# Nanobody side chains at a loop-and-strand site on a lipocalin-like protein

A surface made largely of loops and polar side chains is an awkward thing to bind, because its hydrogen-bonding groups are already satisfied by water and it offers little hydrophobic area to bury. This site on a lipocalin-like domain-containing protein posed that problem, with leucine, valine and proline scattered among threonines, asparagines, glycines and charged residues.

Target sequence: MKKRITLLSLLFLVATTIISCKKDTTSLKARMMGKWMISKIETTGYTAAETLNDPTKLNGTVTYGSTADYIDFKSNNDDQVELSLKGNRTIGTYTITYEDQFTMDLNDGLNYAAVNSITTTQFQFTSTINNRIKKVYYLTK

Starting nanobody: QLQLVESGGGLVQAGGSMRLSCAASRNIIDIVVGWHRQAPGKQRELVAKILDEAILYADSVKGRFTISRDNTKNTVYLQMNSLKVEDTAVYYCAAYQLATRTSYWGQGTQVTVSS

All structures and outcomes here were computed, not measured. Numbering is sequential along each chain and follows no antibody scheme.

In the starting model, the nanobody's CDR2 paired backbone to backbone with target Asn59 and Thr61, CDR1 formed a salt bridge with target Lys86, and CDR3 reached target Pro55, Thr56 and Asn88. Each trial altered the working design, meaning the best nanobody so far, and was compared with it.

## CDR3 and CDR1 at the target loops

Trial 1, p.Arg101Thr, left predicted binding about the same and was not kept. In CDR3, Arg101 had packed against target Asn88 and hydrogen-bonded to it, whereas threonine only grazed it. Binder Asp52 gained a hydrogen bond to target Thr63, so the arginine's contact was presumably minor or easily offset.

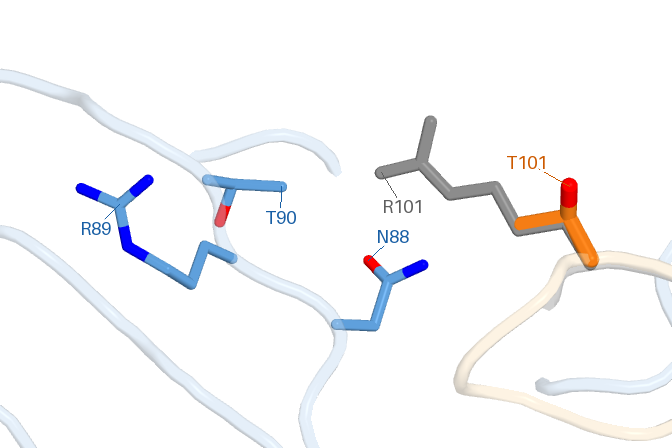
The p.Arg101Thr site near target Asn88, Arg89 and Thr90, with the old side chain gray, the new one orange and target residues blue. Each close-up shows one of several predicted models, with close polar atoms joined by dashes; the description keeps to bonds found in a majority of the models.

In trial 2, p.Leu98Asp was predicted to impair binding severely. This CDR3 leucine had rested on target Thr56 while its backbone hydrogen-bonded to target Asn88. The variant could not be placed reliably, perhaps because a carboxylate is costly to strip of water where a hydrocarbon had sat.

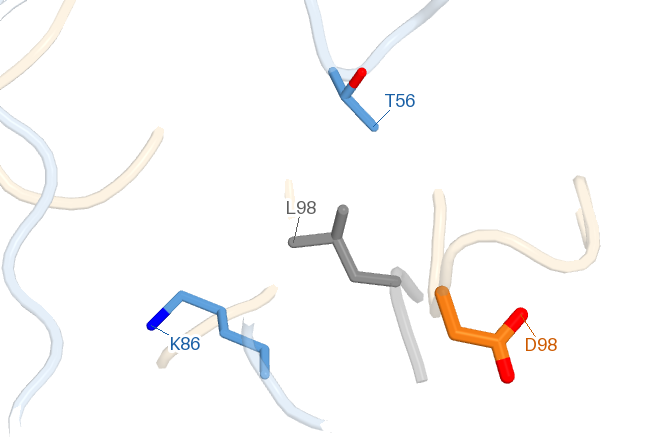
The p.Leu98Asp variant laid onto the earlier pose, with target Thr56 and Lys86.

Trial 3 introduced p.Val32Ile in CDR1 and scored level with the working design. Valine had touched target Pro55 and Leu58, while isoleucine touched target Thr56 and Leu58. The extra carbon seemed to shift the packing without improving it, and valine stayed.

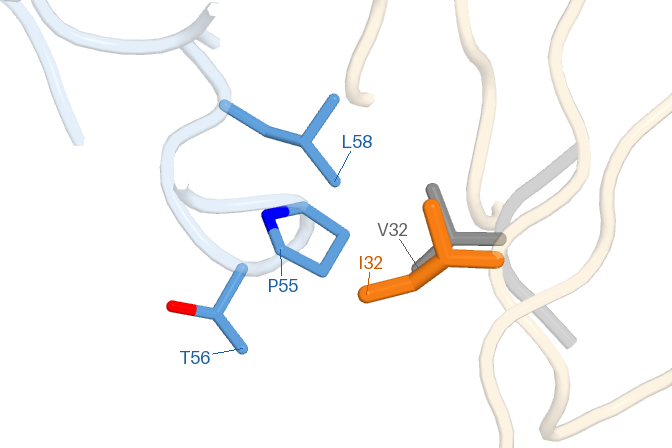
The p.Val32Ile site with target Pro55, Thr56 and Leu58.

## The Thr61–Thr63 strand and the Lys86 region of the target

With p.Asp52Ser in trial 4, predicted affinity was higher, and serine entered the working design. Like aspartate, it lay against target Val62 and hydrogen-bonded to the backbone of target Thr63, but it also packed against that threonine. A small, neutral side chain may sit more easily at this CDR2 position, although other contacts moved too. Framework Leu46 gained contact with target Leu52, while binder Val32 left target Leu58, binder Leu56 left target Ala48, and binder Ile55 lost its backbone bond to target Asn59.

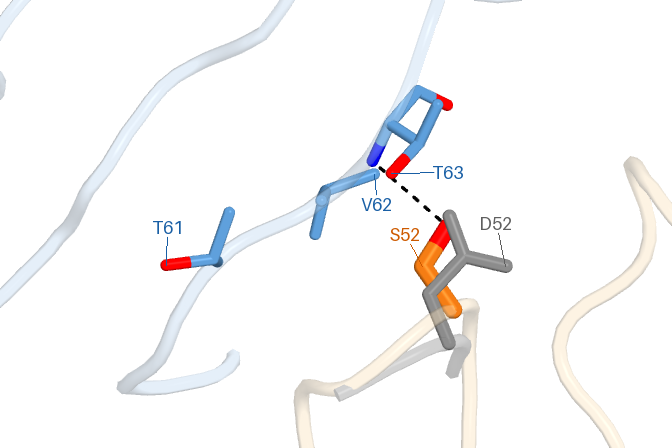
The p.Asp52Ser site with target Thr61, Val62 and Thr63.

Trial 5, p.Asp30Glu, was expected to hurt binding and was dropped. Either acid at this CDR1 position packed against target Lys86 and formed a salt bridge with it. Glutamate is longer by a methylene, however, and its charge came close to target Asp69, making repulsion a plausible cause.

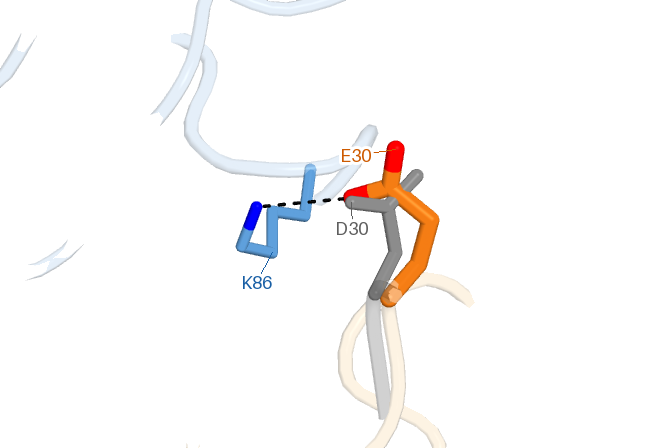
The p.Asp30Glu site with target Lys86.

In trial 6, p.Leu98Ile was predicted to improve binding and was carried forward. Both isomers contacted target Thr56 and Lys86 and made the backbone hydrogen bond to target Asn88. Isoleucine branches closer to the backbone, which can restrict a loop's shape, but the contacts themselves did not explain the gain.

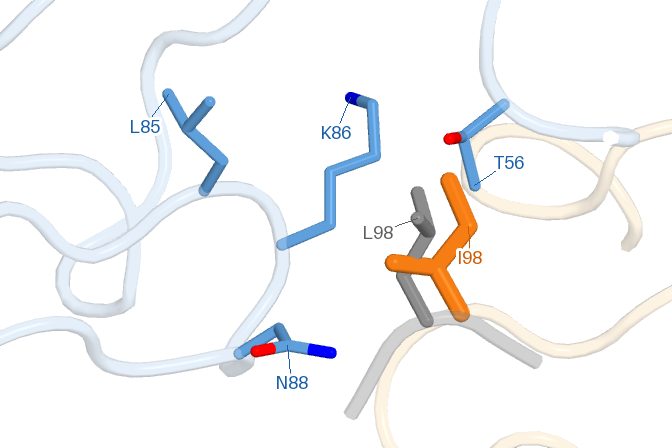
The p.Leu98Ile site with target Thr56, Leu85, Lys86 and Asn88.

After p.Glu53Asp in trial 7, predicted binding was essentially unchanged, so glutamate remained. Both CDR2 residues leaned on target Thr61 and paired with its backbone. That hydrogen bond uses only main-chain atoms, which probably explains why a shorter acid was tolerated.

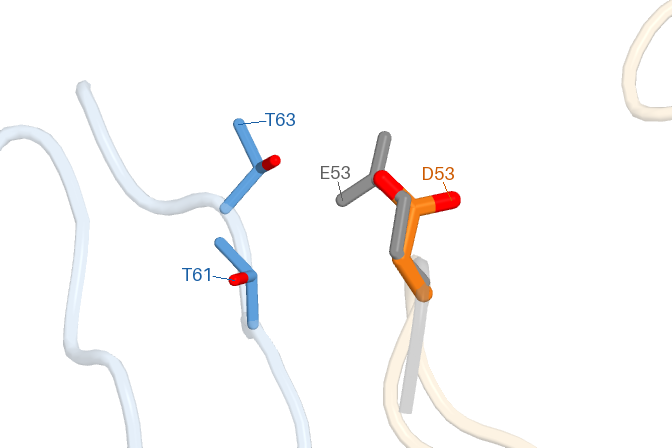
The p.Glu53Asp site with target Thr61 and Thr63.

Trial 8 tested p.Asp30Tyr, which scored far below the working design. No dependable binding geometry emerged, so the new contacts were unknown. Tyrosine is bulky and neutral and cannot replace aspartate's salt bridge to target Lys86. Together with trial 5, this suggested that both charge and short reach mattered here.

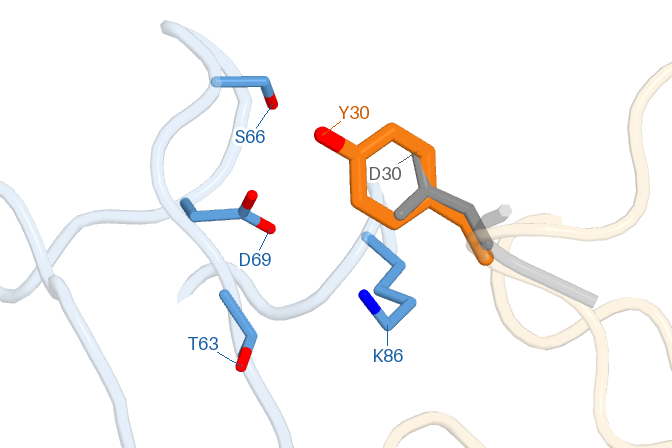
The p.Asp30Tyr site with target Thr63, Ser66, Asp69 and Lys86.

The reversal p.Ser52Asp, in trial 9, made little difference to predicted affinity, and serine was retained. Aspartate kept the bond to the backbone of target Thr63 but no longer packed against that residue. Binder Leu46 lost target Leu52, while binder Val32 regained target Leu58 and binder Leu56 met target Tyr46 and Thr47. Serine's advantage in trial 4 therefore appeared modest or dependent on the rest of the sequence, which now included Ile98.

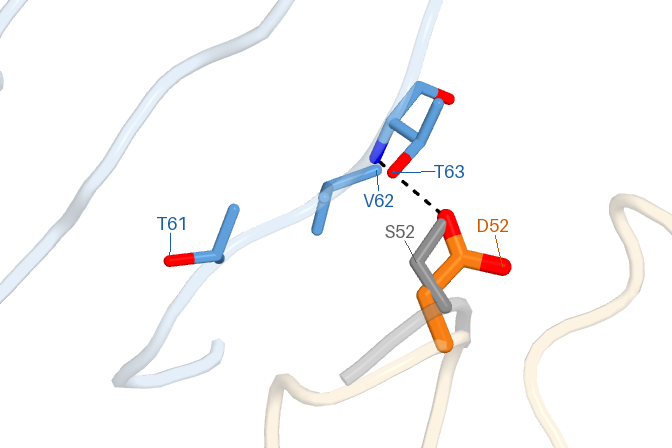
The p.Ser52Asp site with target Thr61, Val62 and Thr63.

Trial 10, p.Arg101Gly, was expected neither to help nor to hurt and was not adopted. Arginine's hydrogen bond to target Asn88 disappeared, and glycine made no lasting contact in its place. As in trial 1, a visible hydrogen bond seemed to be worth little, possibly because water served as well.

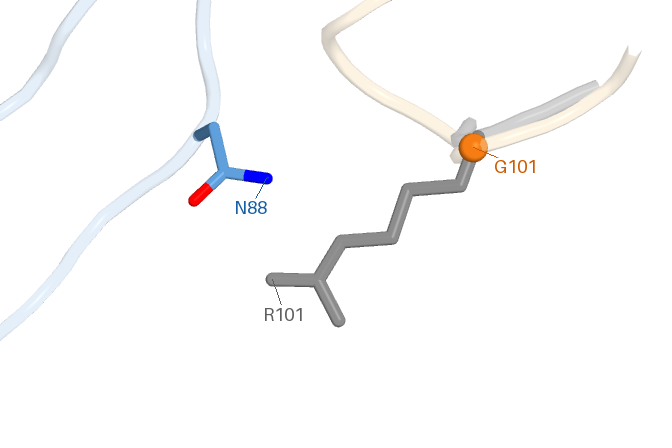
The p.Arg101Gly site with target Asn88.

## The CDR2 turn

Trial 11 combined p.Ser52Asp/p.Ala54Val/p.Ile55Ala, and predicted binding was sharply reduced. Binder Ala54 had fitted against target Leu58 and Gly60 while pairing with the backbone of target Thr61, and binder Ile55 had only brushed target Leu58 and Asn59. The variant's placement was uncertain. Since aspartate alone had been tolerated, valine crowding the paired backbones was one reasonable explanation, but the substitutions at 54 and 55 were never tested separately.

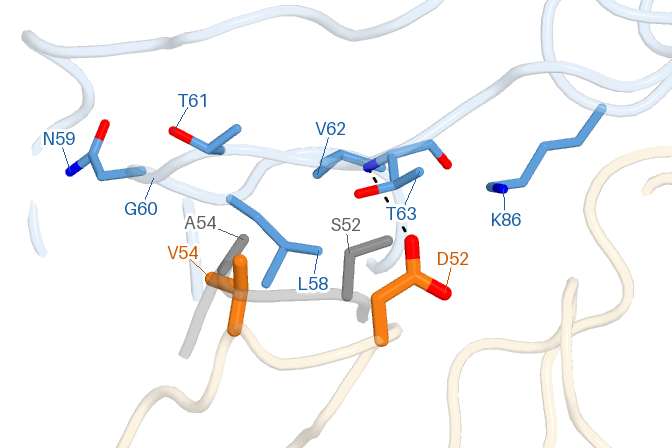
The p.Ser52Asp/p.Ala54Val sites with target Leu58 through Thr63 and Lys86.

With p.Glu53Tyr in trial 12, predicted affinity was much lower. Tyrosine preserved the backbone bond and packing at target Thr61 and also reached target Thr63, to which binder Ser52 gained a hydrogen bond. These contacts did not account for the drop. Because aspartate had been tolerated, either the lost negative charge or the added bulk could have been responsible.

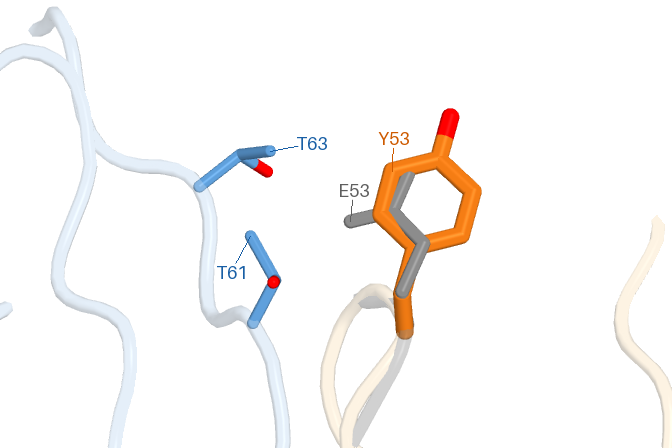
The p.Glu53Tyr site with target Thr61 and Thr63.

In trial 13, p.Ser52Trp was expected to hurt binding badly. Serine had sat close against target Val62 and Thr63, and with tryptophan the modelled complex had no trustworthy arrangement. A position that accepted serine and aspartate probably lacked room for an indole ring. None of the variants in this section was kept.

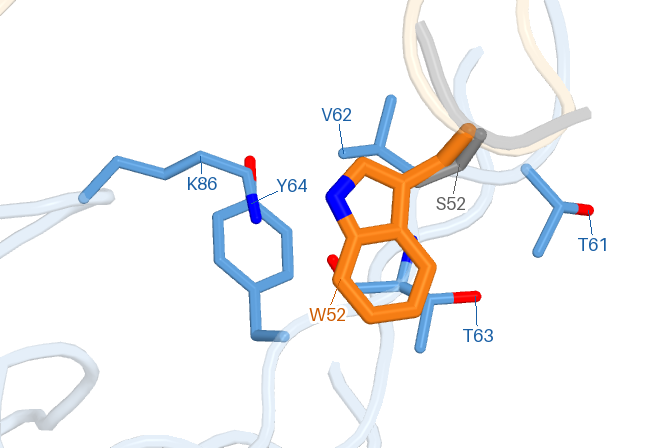
The p.Ser52Trp variant laid onto the earlier pose, with target Thr61 through Tyr64 and Lys86.

## CDR3 and the contact with the target helix

Trial 14, p.Ala99Tyr, was predicted to impair binding greatly and was set aside. This CDR3 alanine had made only glancing contact with target Lys86, whereas tyrosine packed against target Gly87. The added contact did not explain the loss, though a large ring may be hard to accommodate so near the target's backbone.

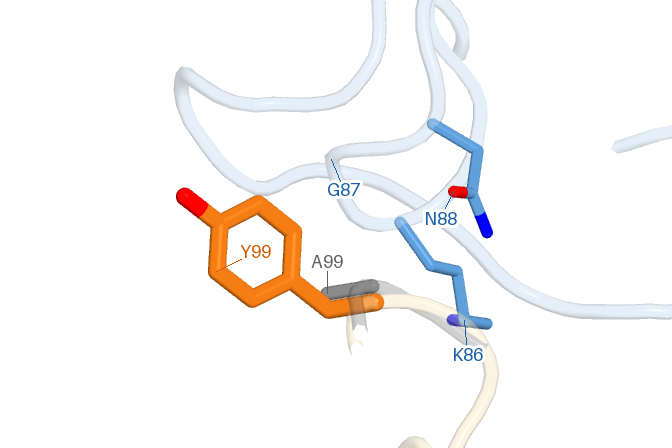
The p.Ala99Tyr site with target Lys86, Gly87 and Asn88.

Trial 15 tested p.Leu56Ala, which scored far above the working design and replaced it. At this CDR2 position, alanine still packed against Thr51 in the target helix, as leucine had. Binder Lys49 gained a hydrogen bond to the backbone of target Lys57, while binder Val32 lost its packing with target Pro55. Trimming the leucine may have relieved crowding at the helix and let the adjoining target loop settle around the binder's lysine.

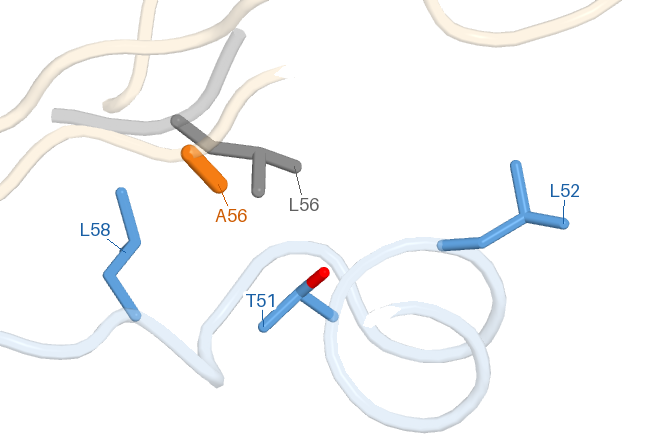
The p.Leu56Ala site with target Thr51, Leu52 and Leu58.

For p.Val32Ile/p.Ala99Leu/p.Arg101Thr in trial 16, predicted affinity was far lower, and the set was discarded. Binder Ile32 reached target Thr56 and binder Leu99 packed against target Leu85 and Asn88, where their predecessors had scarcely met the target. Binder Thr101 made no persistent contact. Despite some gains nearby, binder Leu51 lost target Lys86, binder Tyr96 lost target Thr56, and binder Ile55 lost its backbone bond to target Asn59. The substitutions at 32 and 101 had each been neutral in the starting design, so suspicion fell on bulk at 99, consistent with trial 14 but not isolated here.

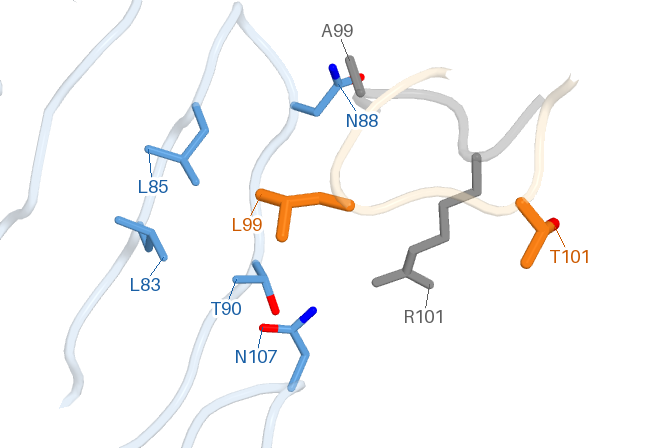
The p.Ala99Leu/p.Arg101Thr sites, with the old binder laid onto the new pose, near target Leu83, Leu85, Asn88, Thr90 and Asn107.

Trial 17 combined p.Ile31Phe/p.Ile98Leu/p.Arg101Glu, and predicted binding was improved, so all three were carried forward. Neither residue at CDR1 position 31 held a steady target contact. Binder Leu98 kept the backbone bond to target Asn88 but lacked isoleucine's packing against target Lys86, and binder Glu101 hydrogen-bonded to target Asn88 as arginine had. Binder Lys49 lost a bond to the backbone of target Pro55, and binder Tyr96 lost target Thr56. The contacts thus left the gain unexplained. Loop shape or overall charge may have contributed, and no single substitution could be credited.

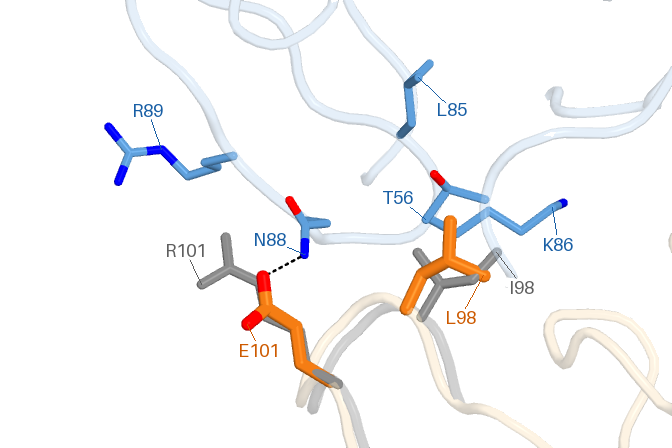
The p.Ile98Leu/p.Arg101Glu sites with target Thr56, Leu85, Lys86, Asn88 and Arg89.

In trial 18, p.Leu98Met scored about even with the working design, and leucine stayed. Methionine kept the backbone bond to target Asn88 and added packing against target Thr56, Leu85 and Lys86, while binder Val32 regained target Pro55. The cost of ordering a more flexible side chain may have cancelled the extra contact.

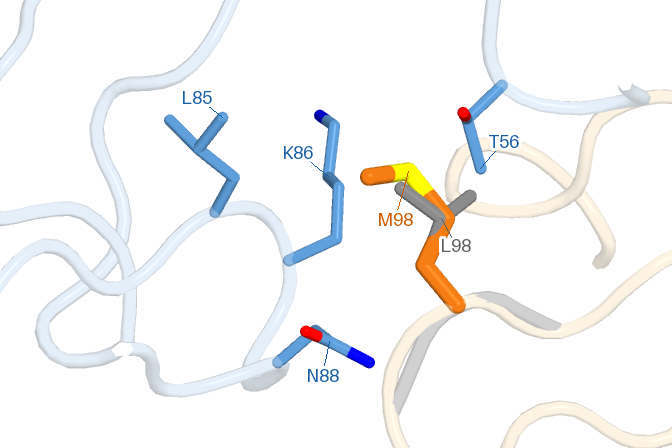
The p.Leu98Met site with target Thr56, Leu85, Lys86 and Asn88.

## The whole interface

The best design came from trial 17 and differed from the start by p.Ile31Phe/p.Asp52Ser/p.Leu56Ala/p.Arg101Glu. Its predicted affinity was far higher than that of the starting nanobody, and its interface was modelled with confidence.

Final nanobody: QLQLVESGGGLVQAGGSMRLSCAASRNIIDFVVGWHRQAPGKQRELVAKILSEAIAYADSVKGRFTISRDNTKNTVYLQMNSLKVEDTAVYYCAAYQLATETSYWGQGTQVTVSS

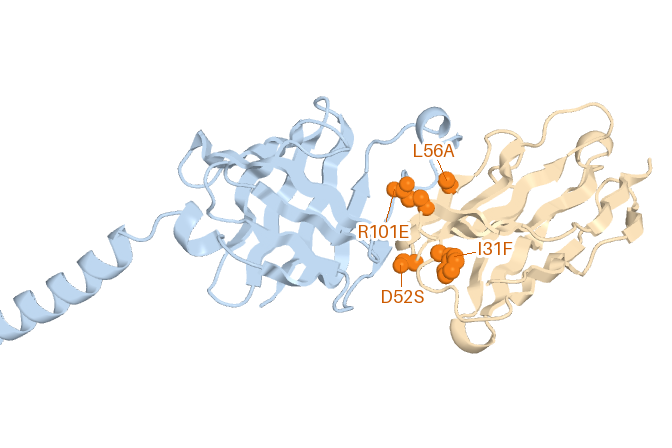
The final complex, with the target pale blue, the binder pale orange and side chains that differ from the start as orange spheres.

In the final model, CDR2 carried much of the interface. Binder residues 53 to 55 paired with the backbone of target Asn59 and Thr61, binder Leu51 covered target Val62, and binder Lys49 hydrogen-bonded to the backbone of target Thr51, Asp54 and Lys57. On the flanks, binder Leu46 met target Leu52 and binder Tyr96 met target Pro55. Binder positions 46, 49, 51 and 96 were never varied, so their preferences remained unknown.

The predictions favored a binder with small side chains at 52, 56 and 99, and tentatively at 54, with alanine at 56 giving the clearest gain. They also favored aspartate at 30 opposite target Lys86, an acid at 53, and a hydrophobic residue at 98, whose backbone bonded to target Asn88. Binder position 101 was permissive, and 32 accepted valine or isoleucine. They argued against aromatic rings at binder positions 30, 52, 53 and 99, aspartate at 98, and a longer acid at 30 that approaches target Asp69.